How does an antibody grip a surface that is partly greasy and partly polar? This site on a bacterial protein annotated as DNA polymerase subunit beta sets leucines, valines and aromatic rings beside glutamines and a strand with backbone groups available for pairing. A binder has to cover the hydrocarbon while finding partners for any polar atoms it takes out of water.

The target sequence is: MEQIQEFCQRWQVTEFALFGSVLRDDFRTDSDIDILITFSPTAKRGLTETLQMRDELQAIFNRPVDLIVKAAIERSENWLRRKNILESAQVIYAA

The starting binder is an antibody Fv: VH: EVQLVQSGAEVKKPGASVKVSCKASGYTFLVRSYHWVRQAPGQGLEWIGGILPLLGSTKYRQKFQGRVTMTADTSTSTVYMELSSLRSEDTAVYYCARGKVVFTPYGEINLISVWGQGTLVTVSS VL: DVQVTQSPSSLSASVGDRVTITCRSSQSALYGNGKNYLSWYLHKPGKAPQLLIYEASNRASGVPDRFSGSGSGTDFTLTISSLQPEDFATYYCMQNLGGYLTFGQGTKVEIK

In silico complex, binder last:
């Protein structure tokens, strides 16, 4: 549990949520974990940091993760996907 | 509608162990927190501990550390509490409860809103 | 550990009375987001506990308007504005900030 808290503090994540199959009965032991994150306005990161974040989360959850930034979904033209993700996501960390 | 259904009453002797089950209905089993709370005769509610099935992580009240084990079975959406080295003062109604957990820089926030029907565990010689 | 103390431990009251129960926590329930993570529960013999109030002052779904919660920090109050026969129960506050859940010792409300 403290691993998620430490991760979010170190990477300046202000909100960490789960969505997708992990919230449903069709989730399998080999399913990816779909993660929606929000950064602090002051957070700076590049490709290297993004790959490191994914690697760390895969170690925490012991499975592949799909890491999506909330701002990117909010800008999506696919209104149904945007609605489904934002309305179904379950927050598990908040700063 | 979410329901929590617990296993039936148990009668045990001192020194034995008991394992109580709690089956959750509905979706979102993995991402919700599950808690065990007991009430001994004439006493108030006492939190024993909790589990988050997604991470397999547990937290126990220090009083129960070493005697309690909480587990989850994802395939059946069931959580378990096993209490060992039973004493007569462990006689109580044991409730499972479901909540939402949010981690914060200053700790965890849990809101418990759904409760099981309770399981009477009697420890007598 | 957090200690949570309710007052009174028991009371007797008549239908229609205003009932006030207090809850004091040894550690603040106020989090940096401005919310107080303290809940109130009703527990009747032979039934599961029922959530009444969350975040100090929000009524849970289906809870009658006669129940209200107030307070901040370490001191909280549950008020029943006009006691009804079905309100005979034991009431518990619970602090849910900090990772360990701590119930008060309970307040038994008996109808005269």
């Amino acid at each position: 549990m403290e691993q998620i808290q430490e991760f979010c503090q170190r990477w300046q994540v202000t909100e960490f949520a789960l969505f997708g199959s992990v919230l449903r009965d069709d989730f399998r032991t080999d399913s990816d974990i779909d993660i929606l994150i929000t950064f602090s306005p002051t957070a700076k990161r590049g490709l290297t940091e993004t790959l490191q974040m994914r690697d760390e989360l895969q170690a925490i959850f012991n499975r592949p993760v799909d890491l999506i930034v909330k701002a990117a979904i909010e800008r999506s033209e696919n209104w149904l996907r945007r609605k489904n993700i934002l309305e179904s996501a379950q927050v598990i960390y908040a700063a | 509608e979410v329901q929590l259904v617990q296993s039936g009453a148990e009668v045990k002797k001192p020194g034995a162990s008991v394992k109580v089950s709690c089956k959750a209905s509905g979706y979102t089993f993995l991402v919700r927190s599950y808690h065990w709370v007991r009430q001994a005769p004439g006493q108030g509610l006492e939190w024993i501990g909790g589990i988050l099935p997604l991470l397999g992580s547990t937290k126990y009240r220090q009083k129960f550390q070493g005697r309690v084990t909480m587990t989850a079975d994802t395939s059946t959406s069931t959580v378990y509490m096993e209490l060992s080295s039973l004493r007569s003062e462990d006689t109580a109604v044991y409730y499972c409860a479901r909540g939402k957990v949010v981690f914060t820089p200053y700790g965890e926030i849990n809101l418990i809103s759904v409760w099981g029907q309770g399981t009477l565990v009697t420890v007598s010689s | 550990d957090v200690q949570v103390t309710q007052s009174p431990s028991s009371l007797s009251a008549s239908v229609g009375d205003r009932v006030t129960i207090t809850c004091r926590s040894s550690q603040s329930a106020l989090y940096g987001n401005g919310k107080n993570y303290l809940s109130w529960y009703l527990h009747k013999p032979g039934k599961a506990p029922q959530l009444l109030i969350y975040e100090a002052s929000n009524r849970a779904s289906g809870v009658p308007d006669r129940f209200s919660g107030s307070g901040s920090g370490t001191d909280f109050t549950l008020t029943i504005s006009s006691l009804q026969p079905e309100d005979f129960a034991t009431y518990y506050c619970m602090q849910n900030l900090g990772g360990y859940l701590t119930f008060g010792q309970g307040t038994k409300v008996e109808i005269k």

Every structure and outcome here is computed, and none has been checked by experiment. Binder residues carry H: or L: for the heavy or light chain, and target residues have no prefix. Numbering runs sequentially along each chain, with no antibody scheme applied.

The starting design, our first running best, meets the target with its heavy-chain loops. CDR-H1 lies against V22, L23 and their neighbours, CDR-H2 rests on F61, and CDR-H3 pairs its backbone with the strand at I92 and A94.

If you make H:P105→F in CDR-H3, predicted binding goes down sharply. The proline rests against Y93 and A95 while its backbone hydrogen-bonds to Q5. The mutant yields no reliable pose, so its contacts are unknown. Proline restricts the backbone, and one plausible reading is that the loop needs that compact, preset shape.

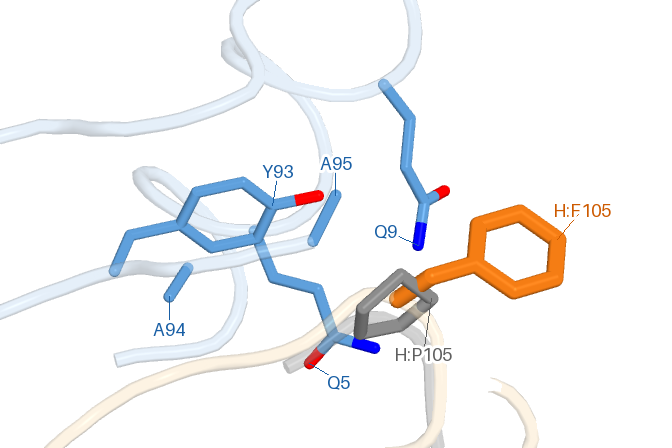
H:P105→F near Q5, Y93 and A95, with the old side chain in gray, the new one in orange and target residues in blue. Dashes in these pictures mark polar contacts in a single prediction; the text follows the consensus of the predictions, so the two can differ.

Judged against the running best, H:V102→W + H:T104→L + H:E108→Y confers greatly diminished predicted binding. Before these CDR-H3 swaps, H:V102 leans on Y93, the H:T104 backbone bonds to Q5, and H:E108 grazes M1. Afterwards the complex cannot be placed with confidence. The added bulk may crowd the loop, but no single swap can be blamed.

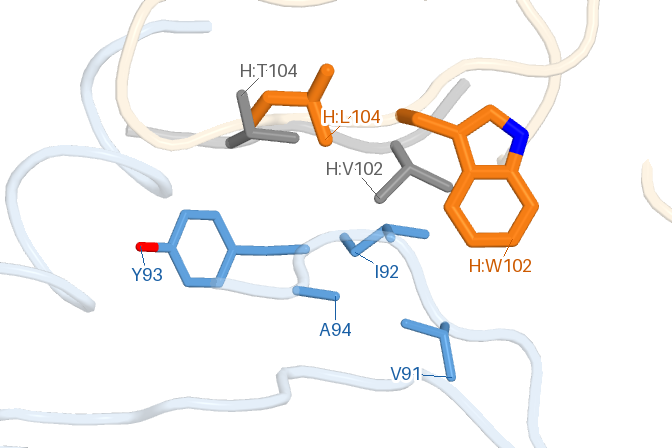
H:V102→W and H:T104→L beside target residues V91 to A94.

Where H:L55→G + H:F103→I + H:P105→F is made, modelled affinity falls steeply. Glycine removes the CDR-H2 side chain that covers F61, and isoleucine replaces a ring lying against M1 and Y93. There is no trustworthy structure to inspect. Since H:P105→F is very costly alone, this mutant says little about the other swaps.

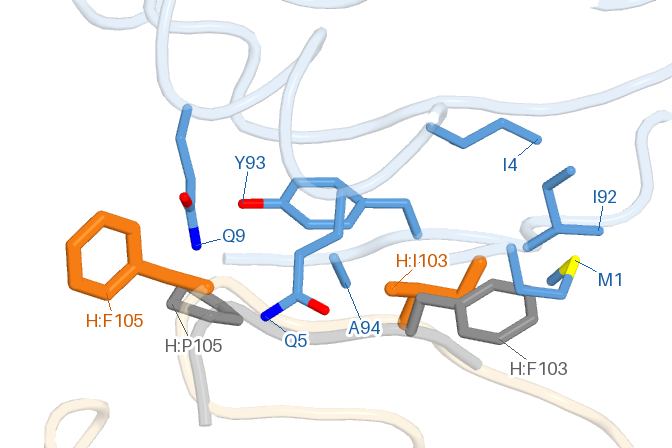
H:F103→I and H:P105→F with target residues M1, Q5 and Y93.

For predicted binding, H:P105→R is harmful. A long, flexible cation replaces the small ring that fits against Y93 and A95, and again no dependable pose emerges. Arginine and phenylalanine are very different, so their shared problem is probably the loss of proline.

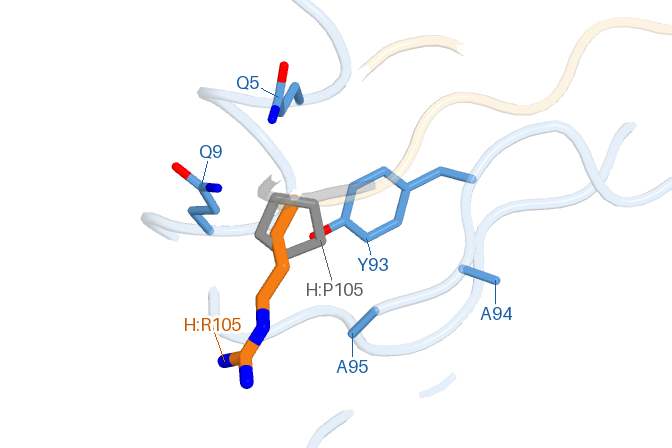
H:P105→R with target residues Q5, Q9, Y93 and A95.

Relative to the running best, H:L54→I is predicted to strongly favor complex formation. Leucine at this CDR-H2 position touches F61, whereas isoleucine keeps F61 and also reaches L18. The two are isomers, so the gain likely comes from shape: branching closer to the backbone seems to fit this hydrophobic patch better. This mutant becomes the running best.

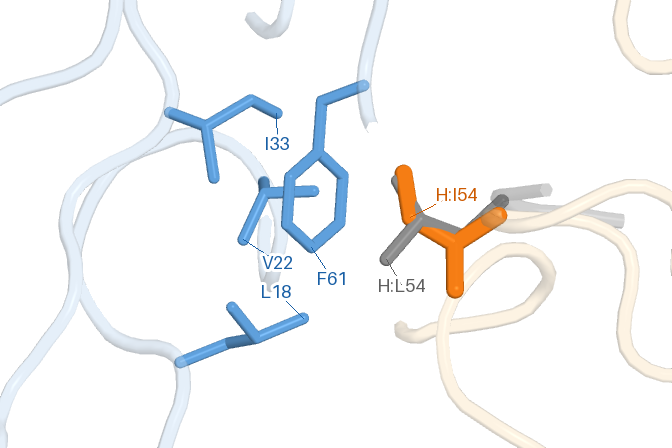
H:L54→I among target residues L18, V22, I33 and F61.

If you make L:L97→D in CDR-L3, computed binding goes down. Neither side chain has a lasting contact with the target. Elsewhere, H:F103 picks up I4, while H:L55 loses I4 and H:V102 loses A94. The effect may be indirect, and the contacts do not really explain it.

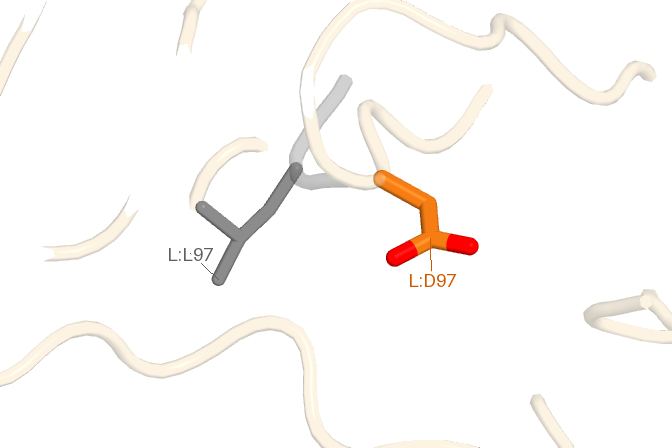
L:L97→D, with the old binder laid onto the new pose and no target residue near enough to draw.

Judged against the running best, H:R32→N + H:Y34→F + H:T58→I + H:V102→L confers improved predicted binding. H:L102 lies against I92 and Y93, where valine meets Y93 and A94. H:N32 gives up arginine's hydrogen bond to Q90, and positions H:34 and H:58 make no regular contact before or after. H:F103 also gains I4, and H:Y27 leaves D25. Leucine's longer reach along the strand could be the benefit, though it is not tested alone. All four swaps are carried forward.

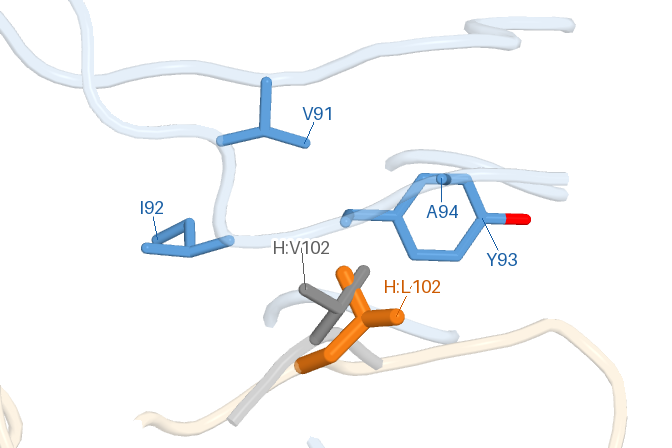
H:V102→L alongside target residues V91, I92, Y93 and A94.

Where H:T28→G is made in CDR-H1, predicted affinity is about preserved. In the running best, threonine only brushes L23 and Q90, while glycine forms a backbone-to-backbone hydrogen bond with L23. The side chain appears dispensable, but the bond brings no clear gain, so the running best stays as it is.

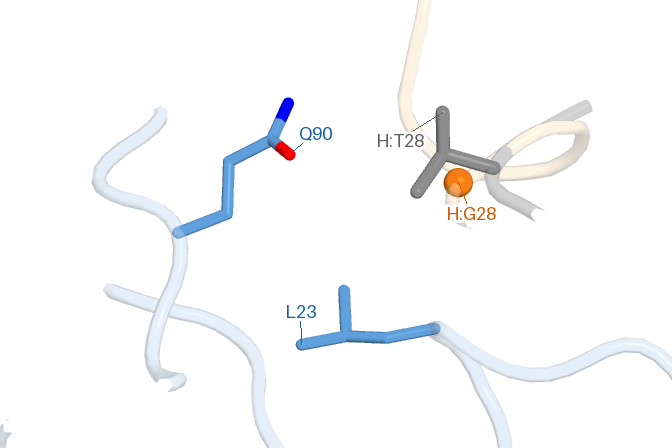
H:T28→G next to target residues L23 and Q90.

For modelled binding, H:V31→T + H:V101→I + H:F103→R + H:P105→N is very harmful. On paper the contacts look richer. H:T31 keeps valine's hydrophobic neighbours and bonds to Q90, H:I101 reaches M1, H:R103 keeps the strand pairing and forms a salt bridge with E2, and H:N105 bonds to Q9 and Y93. But polar groups must shed water to make such bonds, and the return may not cover that cost plus the loss of proline.

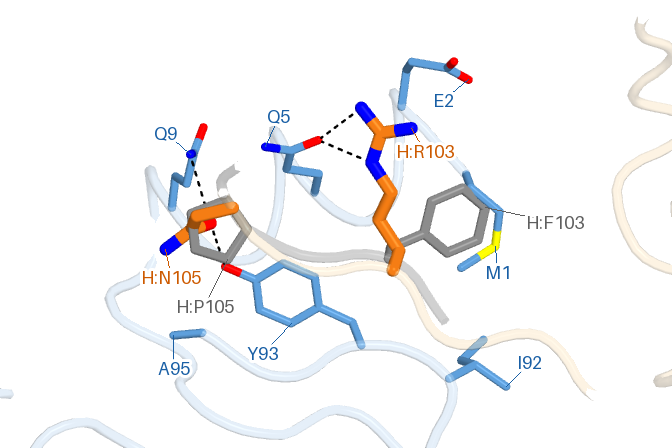
H:F103→R and H:P105→N with target residues E2, Q5, Q9 and Y93.

Relative to the running best, H:K100→N + H:L102→F + H:P105→S is expected to strongly disfavor complex formation. Position H:100 has no stable contact either way, and H:F102 adds A94 to leucine's I92 and Y93. H:S105 makes backbone hydrogen bonds to Q5 and Q9 but loses proline's fit against Y93 and A95. That loss is the likeliest cause, although the other swaps may contribute.

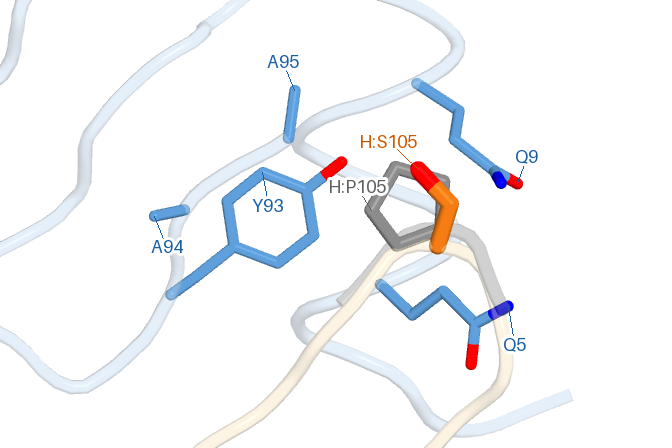
H:P105→S near target residues Q5, Q9, Y93 and A95.

If you make H:Y27→I + H:T104→N + H:P105→L, predicted binding goes down a long way. Position H:27 only skims the target with either residue, and H:N104 retains the backbone bond to Q5. H:L105 touches Q9 and A95 but gives up both Y93 and its own bond to Q5, suggesting that being hydrophobic is not enough to replace proline.

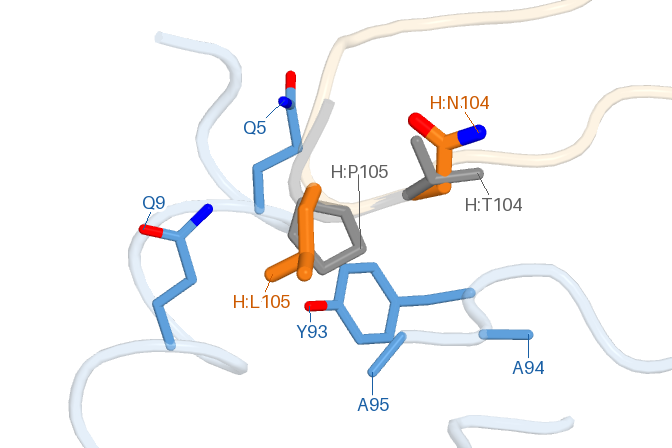
H:P105→L and H:T104→N with target residues Q5, Q9, Y93 and A95.

Judged against the running best, H:L102→N confers much weaker computed binding. Leucine sits firmly against I92 and Y93, while asparagine hardly meets the strand, and the nearby H:T104 backbone loses its bond to Q5. The side chains are similar in size, so this single swap points to a need for nonpolar surface here.

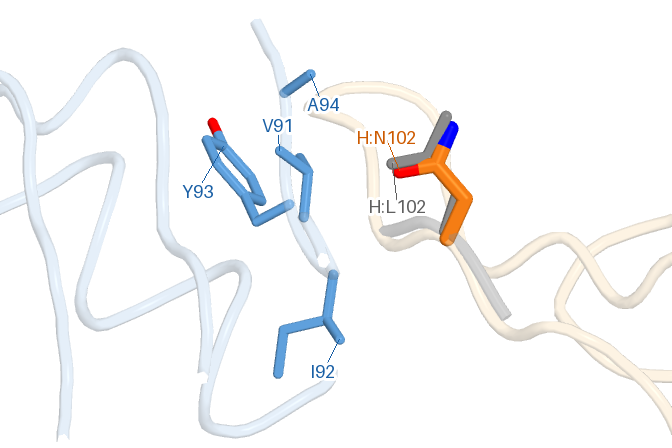
H:L102→N beside target residues V91 to A94.

Where H:L30→I + H:L55→F + H:F103→S is made, modelled affinity slips. H:I30 keeps F27 but loses V22, while H:F55 adds M1 and I60 to I4 and F61. H:S103 preserves the backbone pairing and Y93 contact, but trades E2 and I4 for M1. Other residues gain contacts with M1 and V91 too. Losing the ring at H:103 may outweigh these additions, though the swaps cannot be separated.

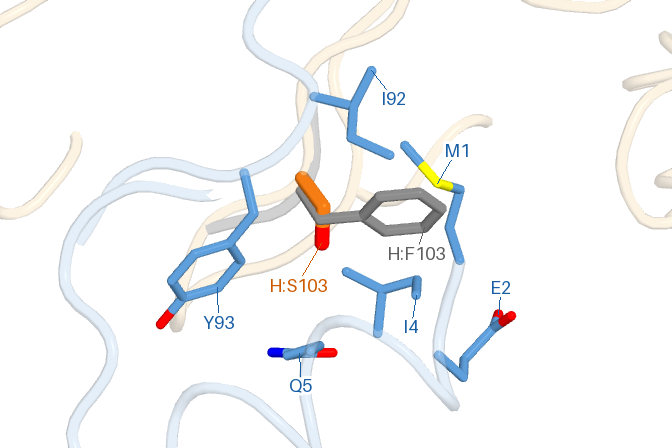
H:F103→S with target residues M1, E2, I4 and Y93.

For predicted binding, H:L30→H is essentially inconsequential. Histidine covers V22 and F27 just as leucine does, and H:I54 gains a contact with F27. This CDR-H1 position seems to tolerate a more polar side chain. The swap is not kept.

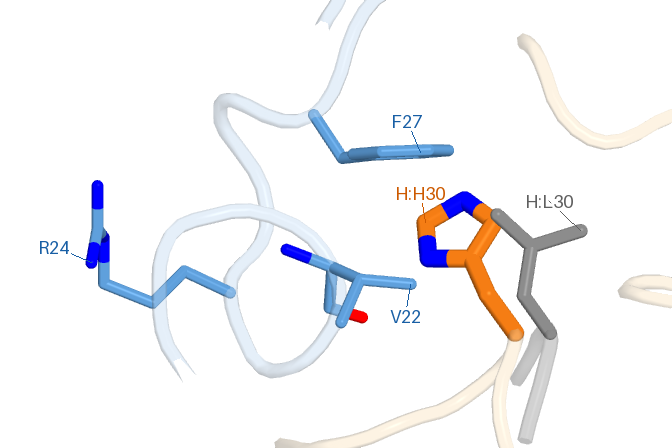
H:L30→H near target residues V22, R24 and F27.

Relative to the running best, H:V31→S is predicted to disfavor complex formation. Valine nestles among L18, V22 and L23. Serine exchanges all of that for hydrogen bonding to Q90, while H:Y27 settles against R24 and D25. Covering the hydrophobic cluster appears to be worth more than those new contacts.

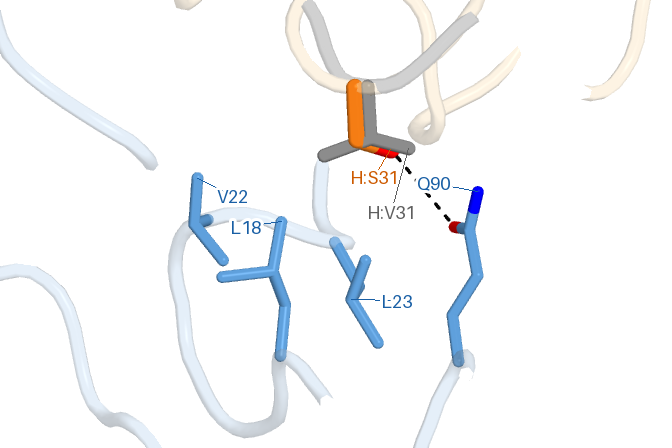
H:V31→S among target residues L18, V22, L23 and Q90.

If you make H:T28→G + H:L30→A + H:N32→Y, computed binding goes up. H:Y32 both rests on Q90 and hydrogen-bonds to it, where asparagine scarcely reaches. H:G28 bonds to the L23 backbone. H:A30 releases V22 but keeps F27, which H:I54 and framework residue H:T74 now also touch, and H:Y27 regains D25. The glycine is neutral alone, so the gain probably involves tyrosine, alanine or the combination. This mutant becomes the running best.

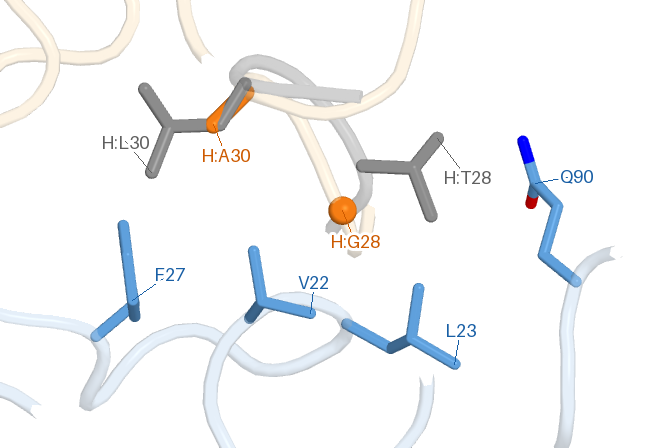
H:T28→G and H:L30→A with target residues V22, L23, F27 and Q90.

Judged against the running best, H:Y32→N + H:I54→L + H:P105→K confers sharply diminished predicted binding. H:N32 loses the hold on Q90, H:L54 drops isoleucine's contact with I33, and H:K105 keeps the Q5 bond but leaves Y93 and A95 for Q9. H:Y27 also comes off D25. Earlier single swaps make both H:54 and H:105 plausible sources of the damage.

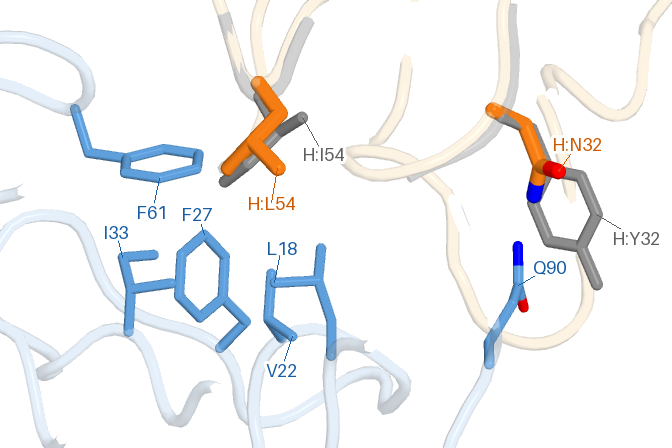
H:I54→L and H:Y32→N with target residues V22, F27, I33, F61 and Q90.

The best design overall carries H:T28→G + H:L30→A + H:R32→Y + H:Y34→F + H:L54→I + H:T58→I + H:V102→L. It has a confidently modelled interface and is predicted to bind far better than the start.

Its sequence is: VH: EVQLVQSGAEVKKPGASVKVSCKASGYGFAVYSFHWVRQAPGQGLEWIGGILPILGSIKYRQKFQGRVTMTADTSTSTVYMELSSLRSEDTAVYYCARGKVLFTPYGEINLISVWGQGTLVTVSS VL: DVQVTQSPSSLSASVGDRVTITCRSSQSALYGNGKNYLSWYLHKPGKAPQLLIYEASNRASGVPDRFSGSGSGTDFTLTISSLQPEDFATYYCMQNLGGYLTFGQGTKVEIK

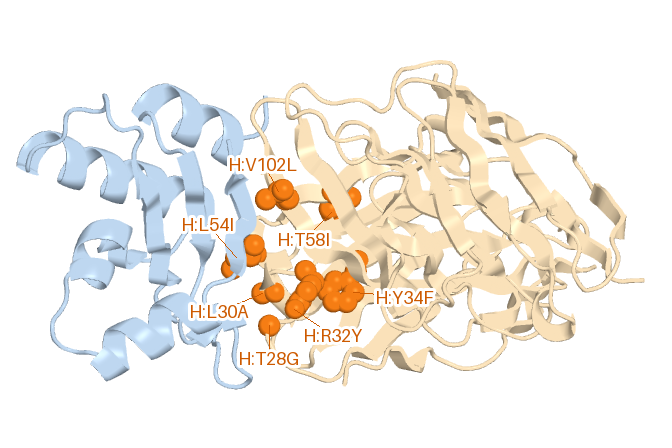
The whole final complex, with the target in pale blue, the binder in pale orange and side chains that differ from the start as orange spheres.

Against this target, the predictions favor well-fitted nonpolar side chains supported by backbone hydrogen bonds. In CDR-H3, that means an aliphatic residue such as leucine at H:102 against I92 and Y93, and proline at H:105 against Y93 and A95. Between them, H:103 pairs its backbone with I92 and A94. Phenylalanine is the safest choice there, though its replacements appear only alongside other swaps.

On the hydrophobic patch, the predictions favor beta-branched hydrocarbons: valine at H:31 for L18, V22 and L23, and isoleucine at H:54 for V22, F27, I33 and F61, with H:L55 beside it covering I4 and F61. Tyrosine at H:32 looks a good partner for Q90, while H:28 and H:30 leave room for variation.

The changes to avoid are replacing H:P105, making H:31 or H:102 polar, and putting aspartate at L:97. In these predictions, extra hydrogen bonds and even a salt bridge do not rescue a mutant that gives up the key nonpolar side chains.